# Mutating a nanobody against a plant zinc finger protein

The binder covers a patch of β-strands and neighbouring loops where aromatic and aliphatic side chains lie among exposed backbone groups. The target is zinc finger CCCH domain-containing protein 48-like from Pentapetalae, possibly just one domain of it. All structures and outcomes here are computed predictions, untested by experiment.

Target: MSVLCWDNYLLSCSLDQTIKVWASASTGAGEIEVIYTQNEDHGVLALKGMHDMEGKPILLCACNDDTVHLYELPTFVERGKIYSRREVLVLQVAPTHGLFFTGDGAGTLSVWKWSGESKQALL

Starting nanobody: QVQLQESGGGLVQPGGSLRLSCAASGSTSSIDINGWYRQAPGKQRELVAAINSGGGTNYADSVKGRFTISRDNAKNTVYLQMNSLKPEDTAVYYCTALVWRYSAQYWGQGTQVTVSS

Numbering is sequential along each chain, without an antibody scheme. Every mutation is in the nanobody, and each mutant is made from and compared with the incumbent, the best design so far.

## p.Ile33Phe and p.Gln105His

Ile33 in CDR1 rests on target Tyr36 and Thr75, while Gln105 in CDR3 hydrogen-bonds to the backbone of target Ile35. The mutant comes out far ahead in the prediction and becomes the incumbent.

The pose shifts. Phe33 lies against target Ile35, Tyr36 and Pro74, His105 only grazes the surface, and framework Tyr37 gains a hydrogen bond to the target's Val34 backbone. An aromatic ring plausibly suits this hydrophobic patch, although either mutation could contribute.

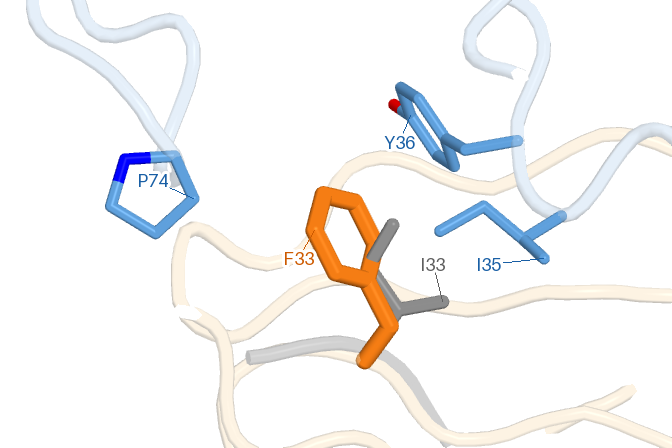
p.Ile33Phe near target Ile35, Tyr36 and Pro74, with the old binder overlaid on the new pose (old side chain gray, new orange, target blue). In every panel, a dashed line is a polar contact in that particular model; a bond that most other predictions lack is treated as absent in the text.

## p.Asp32Leu, p.Asn58Ser and p.Ser103His

Asp32 in CDR1 touches target Pro74. Asn58 in CDR2 meets target Tyr36 and bonds to the Thr37 backbone, and Ser103 in CDR3 bonds to target Asn8. The mutant comes out level in the prediction and is not kept.

Leu32 and Ser58 preserve the old contacts, suggesting some tolerance there. His103 touches Asn8 without the hydrogen bond.

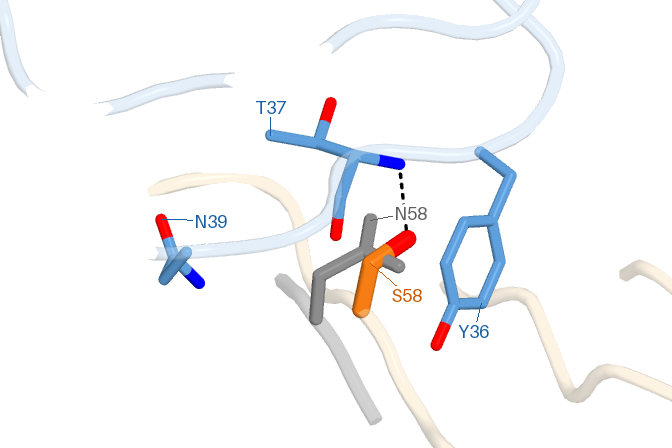
p.Asn58Ser beside target Tyr36, Thr37 and Asn39.

## p.Ser53Thr

Ser53 in CDR2 just brushes target Thr75. Predicted binding is essentially unchanged, and the incumbent stays. Thr53 is equally peripheral, so its extra methyl probably finds little to bury against.

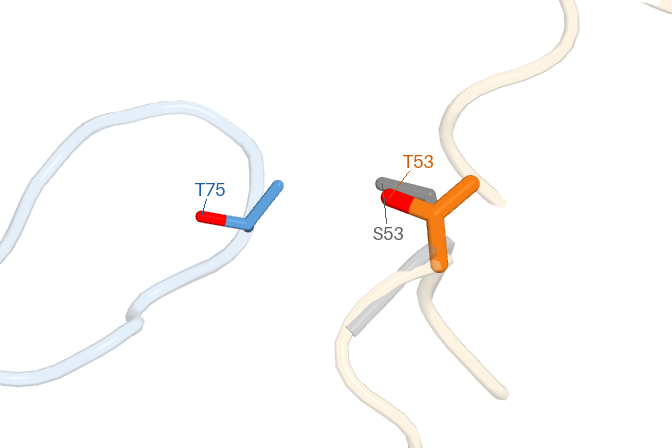
p.Ser53Thr near target Thr75.

## p.Leu98Met

Leu98 in CDR3 sits against target Tyr9 and Ile35. This mutant is a much poorer predicted binder.

Met98 touches the same residues, so contacts do not explain the drop. Its flexible, unbranched chain may cost more to hold in place.

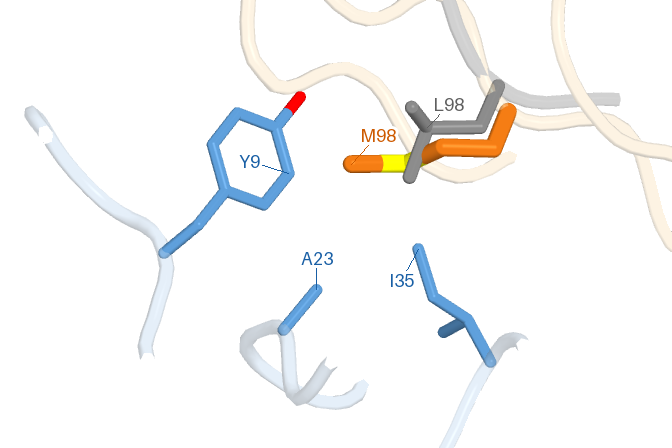
p.Leu98Met among target Tyr9, Ala23 and Ile35.

## p.Phe33Gly, p.Asn58Thr and p.Leu98Gln

Phe33 and Leu98 both contact target Ile35, and Asn58 bonds to the target's Thr37 backbone. Together the mutations are predicted to destabilize the complex severely.

No reliable binding mode emerges. Removing a ring and putting a polar amide on a hydrophobic patch could each be costly, but the mutations cannot be separated.

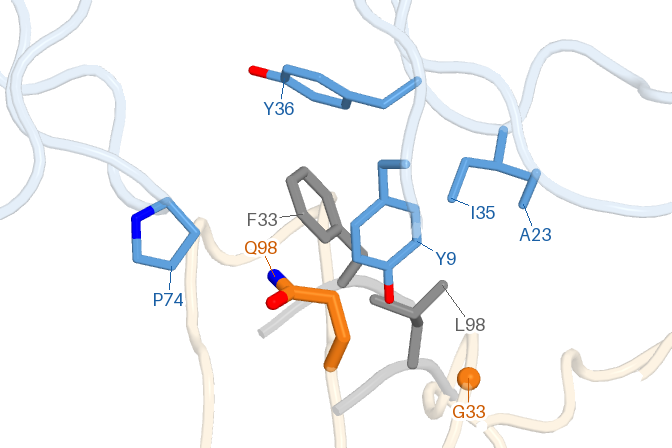
p.Leu98Gln and p.Phe33Gly with target Tyr9, Ile35, Tyr36 and Pro74.

## p.Asn52Leu

Asn52 in CDR2 hydrogen-bonds to target Tyr36 and the Thr75 backbone. The mutant comes out behind in the prediction.

Leu52 leans on target Tyr36 and Phe76 but makes neither bond. Leucine is about the size of asparagine, so the lost amide is the likely cause.

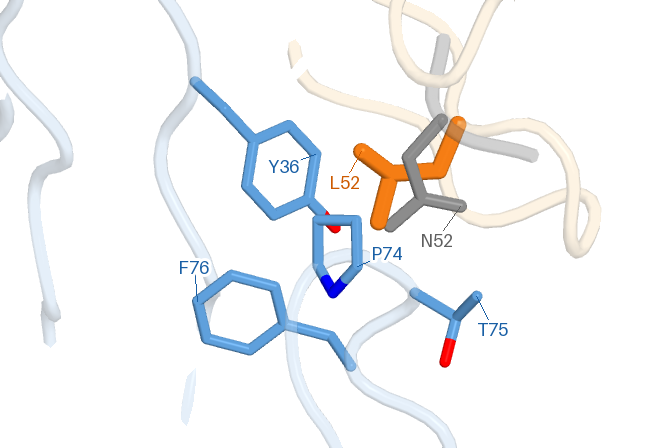
p.Asn52Leu near target Tyr36, Thr75 and Phe76.

## p.Phe33Ile, p.Asn52Gln and p.Val99Gly

Phe33 and Asn52 share target Tyr36, while Val99 in CDR3 skims target Tyr9. The result is a far poorer predicted binder.

Its placement is too uncertain for contacts to be read. Losing the ring, lengthening the amide side chain and loosening CDR3 with glycine are all possible causes.

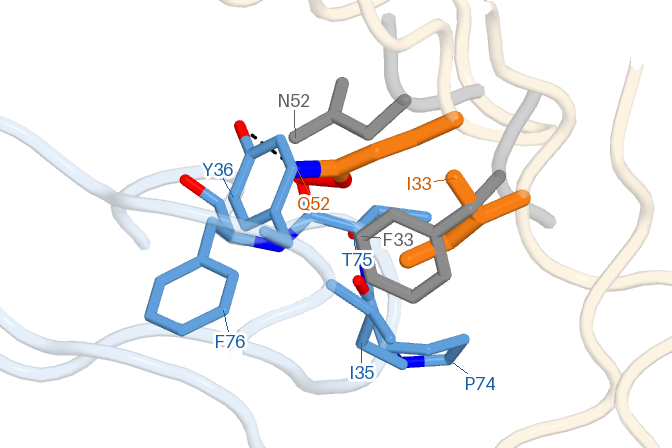
p.Asn52Gln and p.Phe33Ile with target Ile35, Tyr36, Pro74 and Thr75.

## p.Phe33Glu and p.Ser53Ile

Phe33 covers target Ile35, Tyr36 and Pro74, whereas Ser53 hardly reaches target Thr75. This pair comes out far behind in the prediction.

The model cannot dock it with confidence. Burying a carboxylate among nonpolar groups is probably expensive, though Ile53 may also matter.

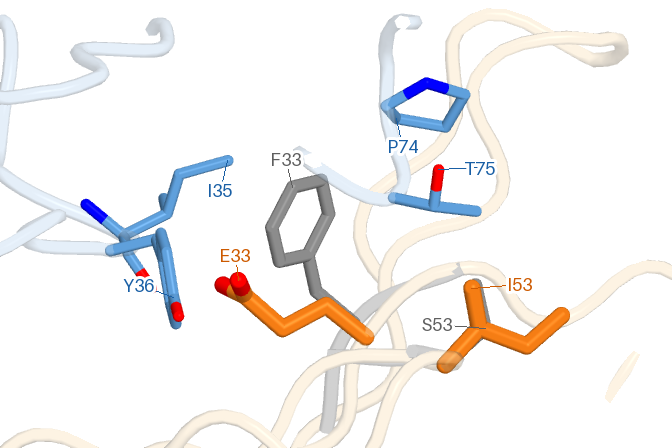
p.Phe33Glu and p.Ser53Ile overlaid on the earlier pose, by target Ile35, Tyr36, Pro74 and Thr75.

## p.Ser53Gly, p.Leu98Phe and p.Ser103Asn

Ser53 lies at the edge of target Thr75, Leu98 contacts target Tyr9 and Ile35, and Ser103 bonds to target Asn8. Predicted stability hardly moves, so the incumbent remains.

Phe98 keeps Ile35 and trades Tyr9 for Ala23, while Gly53 and Asn103 make only glancing contact. A ring apparently fits at position 98 in this setting, and the Ser103 bond seems dispensable.

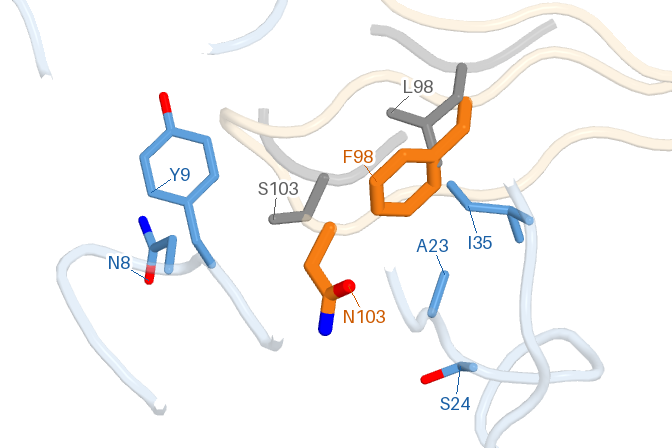
p.Leu98Phe and p.Ser103Asn with target Asn8, Tyr9, Ala23, Ser24 and Ile35.

## p.Phe33Trp and p.Ser53Gly

Phe33 again starts against target Ile35, Tyr36 and Pro74, with Ser53 barely at target Thr75. The mutations are predicted to destabilize the complex greatly.

Yet Trp33 adds target Val21 and Phe76 and bonds to the Pro74 backbone, so more contact need not mean a better fit. Since Gly53 was tolerated in the previous mutant, an oversized indole is the likelier cause.

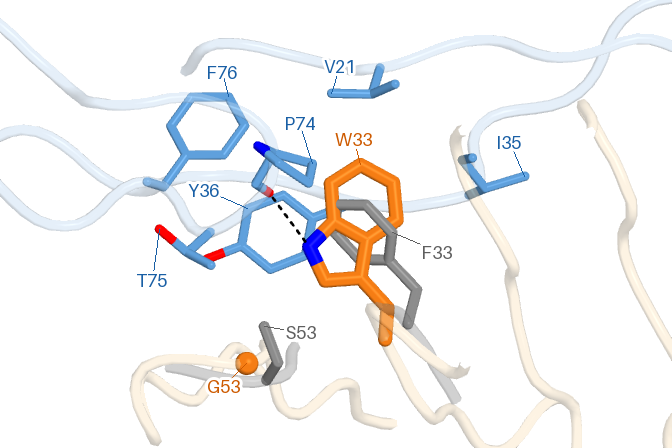
p.Phe33Trp and p.Ser53Gly among target Val21, Ile35, Tyr36, Pro74, Thr75 and Phe76.

## p.Asp32Ser, p.Gly54Trp and p.Leu98Pro

Asp32 touches target Pro74, Gly54 in CDR2 grazes target Thr75, and Leu98 meets target Tyr9 and Ile35. The mutant falls far behind in the prediction.

It has no dependable pose. Proline might distort the base of CDR3, or tryptophan might crowd CDR2.

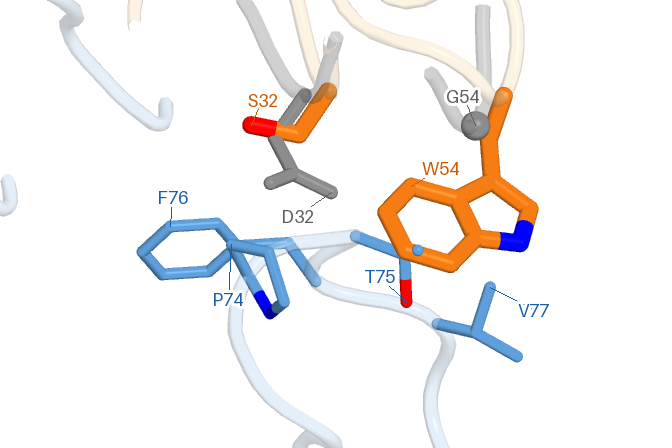
p.Gly54Trp and p.Asp32Ser overlaid on the earlier pose, near target Pro74, Thr75, Phe76 and Val77.

## p.Asn52Tyr and p.Leu98Phe

Asn52 bridges target Tyr36 and Thr75, and Leu98 rests on target Tyr9 and Ile35. This is a much poorer predicted binder.

The docking is unresolved. Phe98 was accommodated earlier, so suspicion falls on Tyr52, which is probably too bulky to reproduce the amide's bonds.

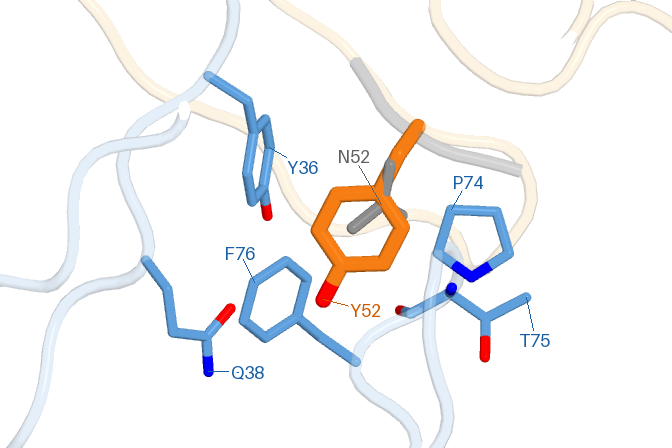
p.Asn52Tyr overlaid on the earlier pose, by target Tyr36, Pro74, Thr75 and Phe76.

## p.Phe33Leu

The Phe33 ring spans target Ile35, Tyr36 and Pro74. On its own, this mutation is predicted to destabilize the complex sharply.

No convincing pose remains. Leucine is also hydrophobic, which suggests that the site depends on the size and flat face of the phenyl ring.

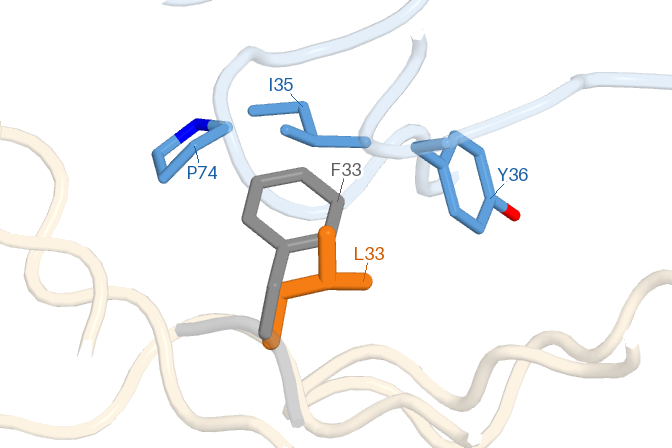
p.Phe33Leu with target Ile35, Tyr36 and Pro74.

## p.Asn58Tyr and p.Ser103Leu

Asn58 bonds to the target's Thr37 backbone, and Ser103 to target Asn8. In the prediction, the mutant comes out far behind.

Its position on the target is uncertain. Both mutations replace small polar groups with larger, more hydrophobic ones, and either could disrupt the fit.

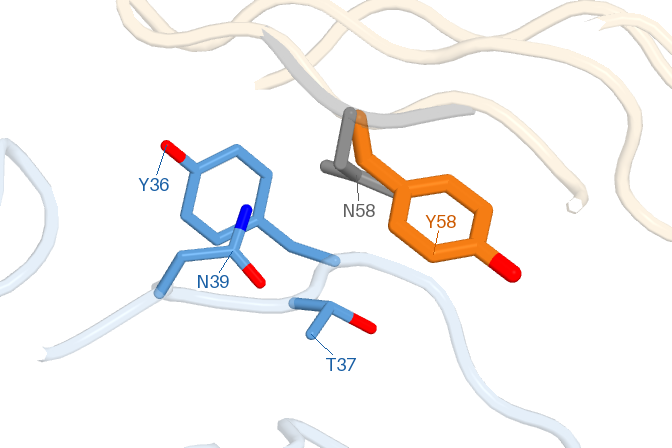
p.Asn58Tyr overlaid on the earlier pose, near target Tyr36, Thr37 and Asn39.

## p.His105Tyr

His105 lightly touches target Ser24, Glu33 and Ile35. The mutant is neither a better nor a poorer predicted binder, and is set aside.

Tyr105 settles against target Ala23, Ser24, Ala25 and Ile35, and its backbone bonds to Ser26. Meanwhile, binder Leu98 loses its contact with target Tyr9 and binder Trp100 its bond to that residue, perhaps cancelling the gain.

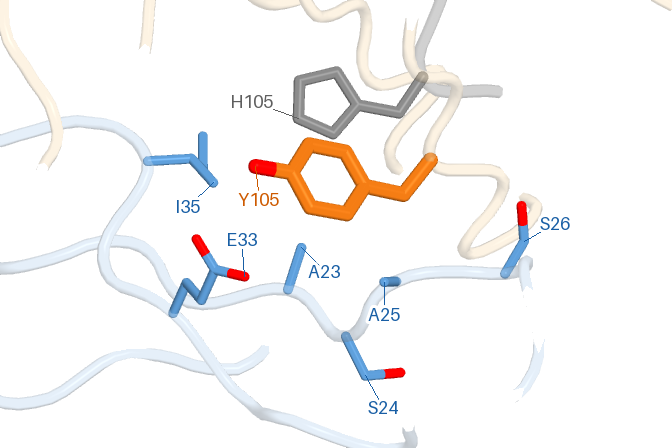
p.His105Tyr among target Ala23, Ser24, Ala25, Ser26 and Ile35.

## p.Gly54Glu

Gly54 makes only fleeting contact with target Thr75. The mutation is predicted to stabilize the complex, giving a new incumbent.

Glu54 lies along target Thr75 and Val77, and the backbone of binder Gly56 gains a hydrogen bond to target Tyr36. No salt bridge appears, so packing and loop positioning are likelier explanations than charge.

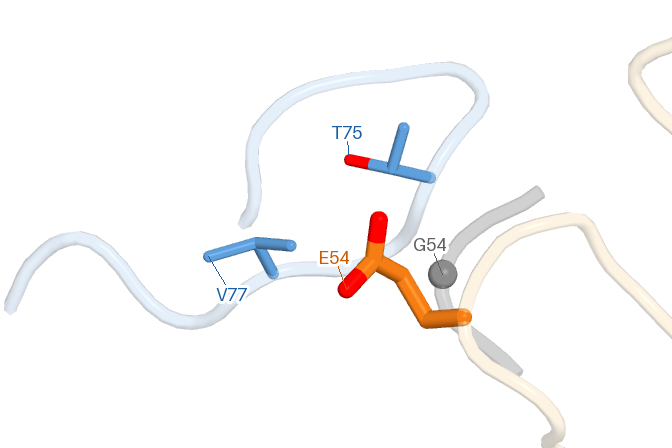
p.Gly54Glu beside target Thr75 and Val77.

## p.Glu54Gly, p.Leu98Val and p.Trp100Ile

Glu54 contacts target Thr75 and Val77, and Leu98 contacts target Tyr9 and Ile35. Trp100 in CDR3 lies against target Tyr9, Val21 and Pro74, with a backbone bond to Tyr9. The mutant is a better predicted binder and takes over as incumbent.

Gly54 again only brushes Thr75, Val98 keeps Ile35, and Ile100 meets Asn8 and Tyr9. Binder Phe33 now reaches target Val21, and binder Asn52 adds a bond to the target's Pro74 backbone. Smaller CDR3 side chains may let these residues seat more closely, though neither CDR3 mutation is tested alone.

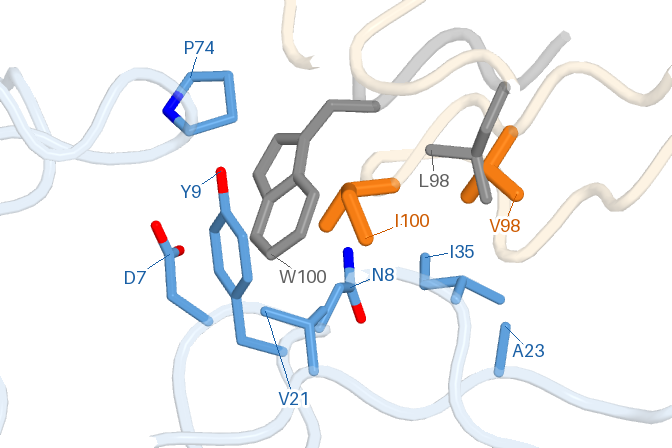
p.Trp100Ile and p.Leu98Val with target Asn8, Tyr9, Val21, Ile35 and Pro74.

## What this target wants from a binder

That last mutant is the best overall. It carries p.Ile33Phe, p.Leu98Val, p.Trp100Ile and p.Gln105His, and is a far better predicted binder than the start, with a confidently modelled interface.

Final nanobody: QVQLQESGGGLVQPGGSLRLSCAASGSTSSIDFNGWYRQAPGKQRELVAAINSGGGTNYADSVKGRFTISRDNAKNTVYLQMNSLKPEDTAVYYCTAVVIRYSAHYWGQGTQVTVSS

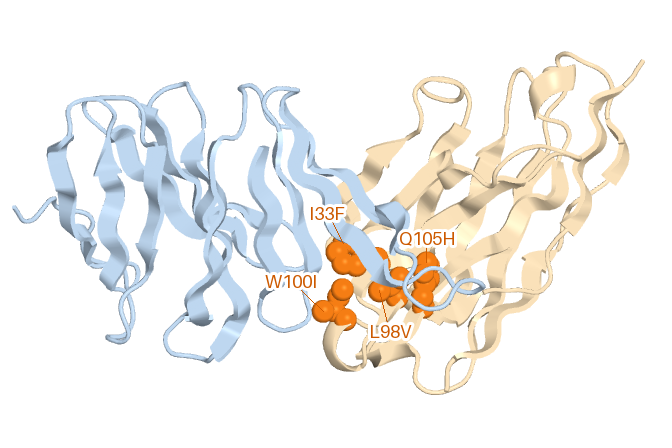
The final complex, with the target pale blue, the binder pale orange and side chains differing from the start as orange spheres.

The predictions favor phenylalanine at binder position 33, against target Val21, Ile35, Tyr36 and Pro74, and asparagine at 52, bonding to target Tyr36 and the Pro74 and Thr75 backbone. They also favor compact, branched hydrophobic residues together at 98 and 100, facing target Ile35 and Tyr9 respectively. A small polar residue at 58 suits the target's Thr37 backbone.

The framework contributes too: binder Tyr37 and Leu47 engage target Val34, Arg45 forms a salt bridge with target Glu33, and Trp107 bonds to target Ser26. Binder positions 32, 53, 103 and 105 accept some variation, and glutamate at 54 helps in the one background tried.

The predictions argue against methionine at 98, replacing the amide at 52, and exchanging Phe33 for anything smaller, larger or charged. Extra contacts alone are no sign of a better design.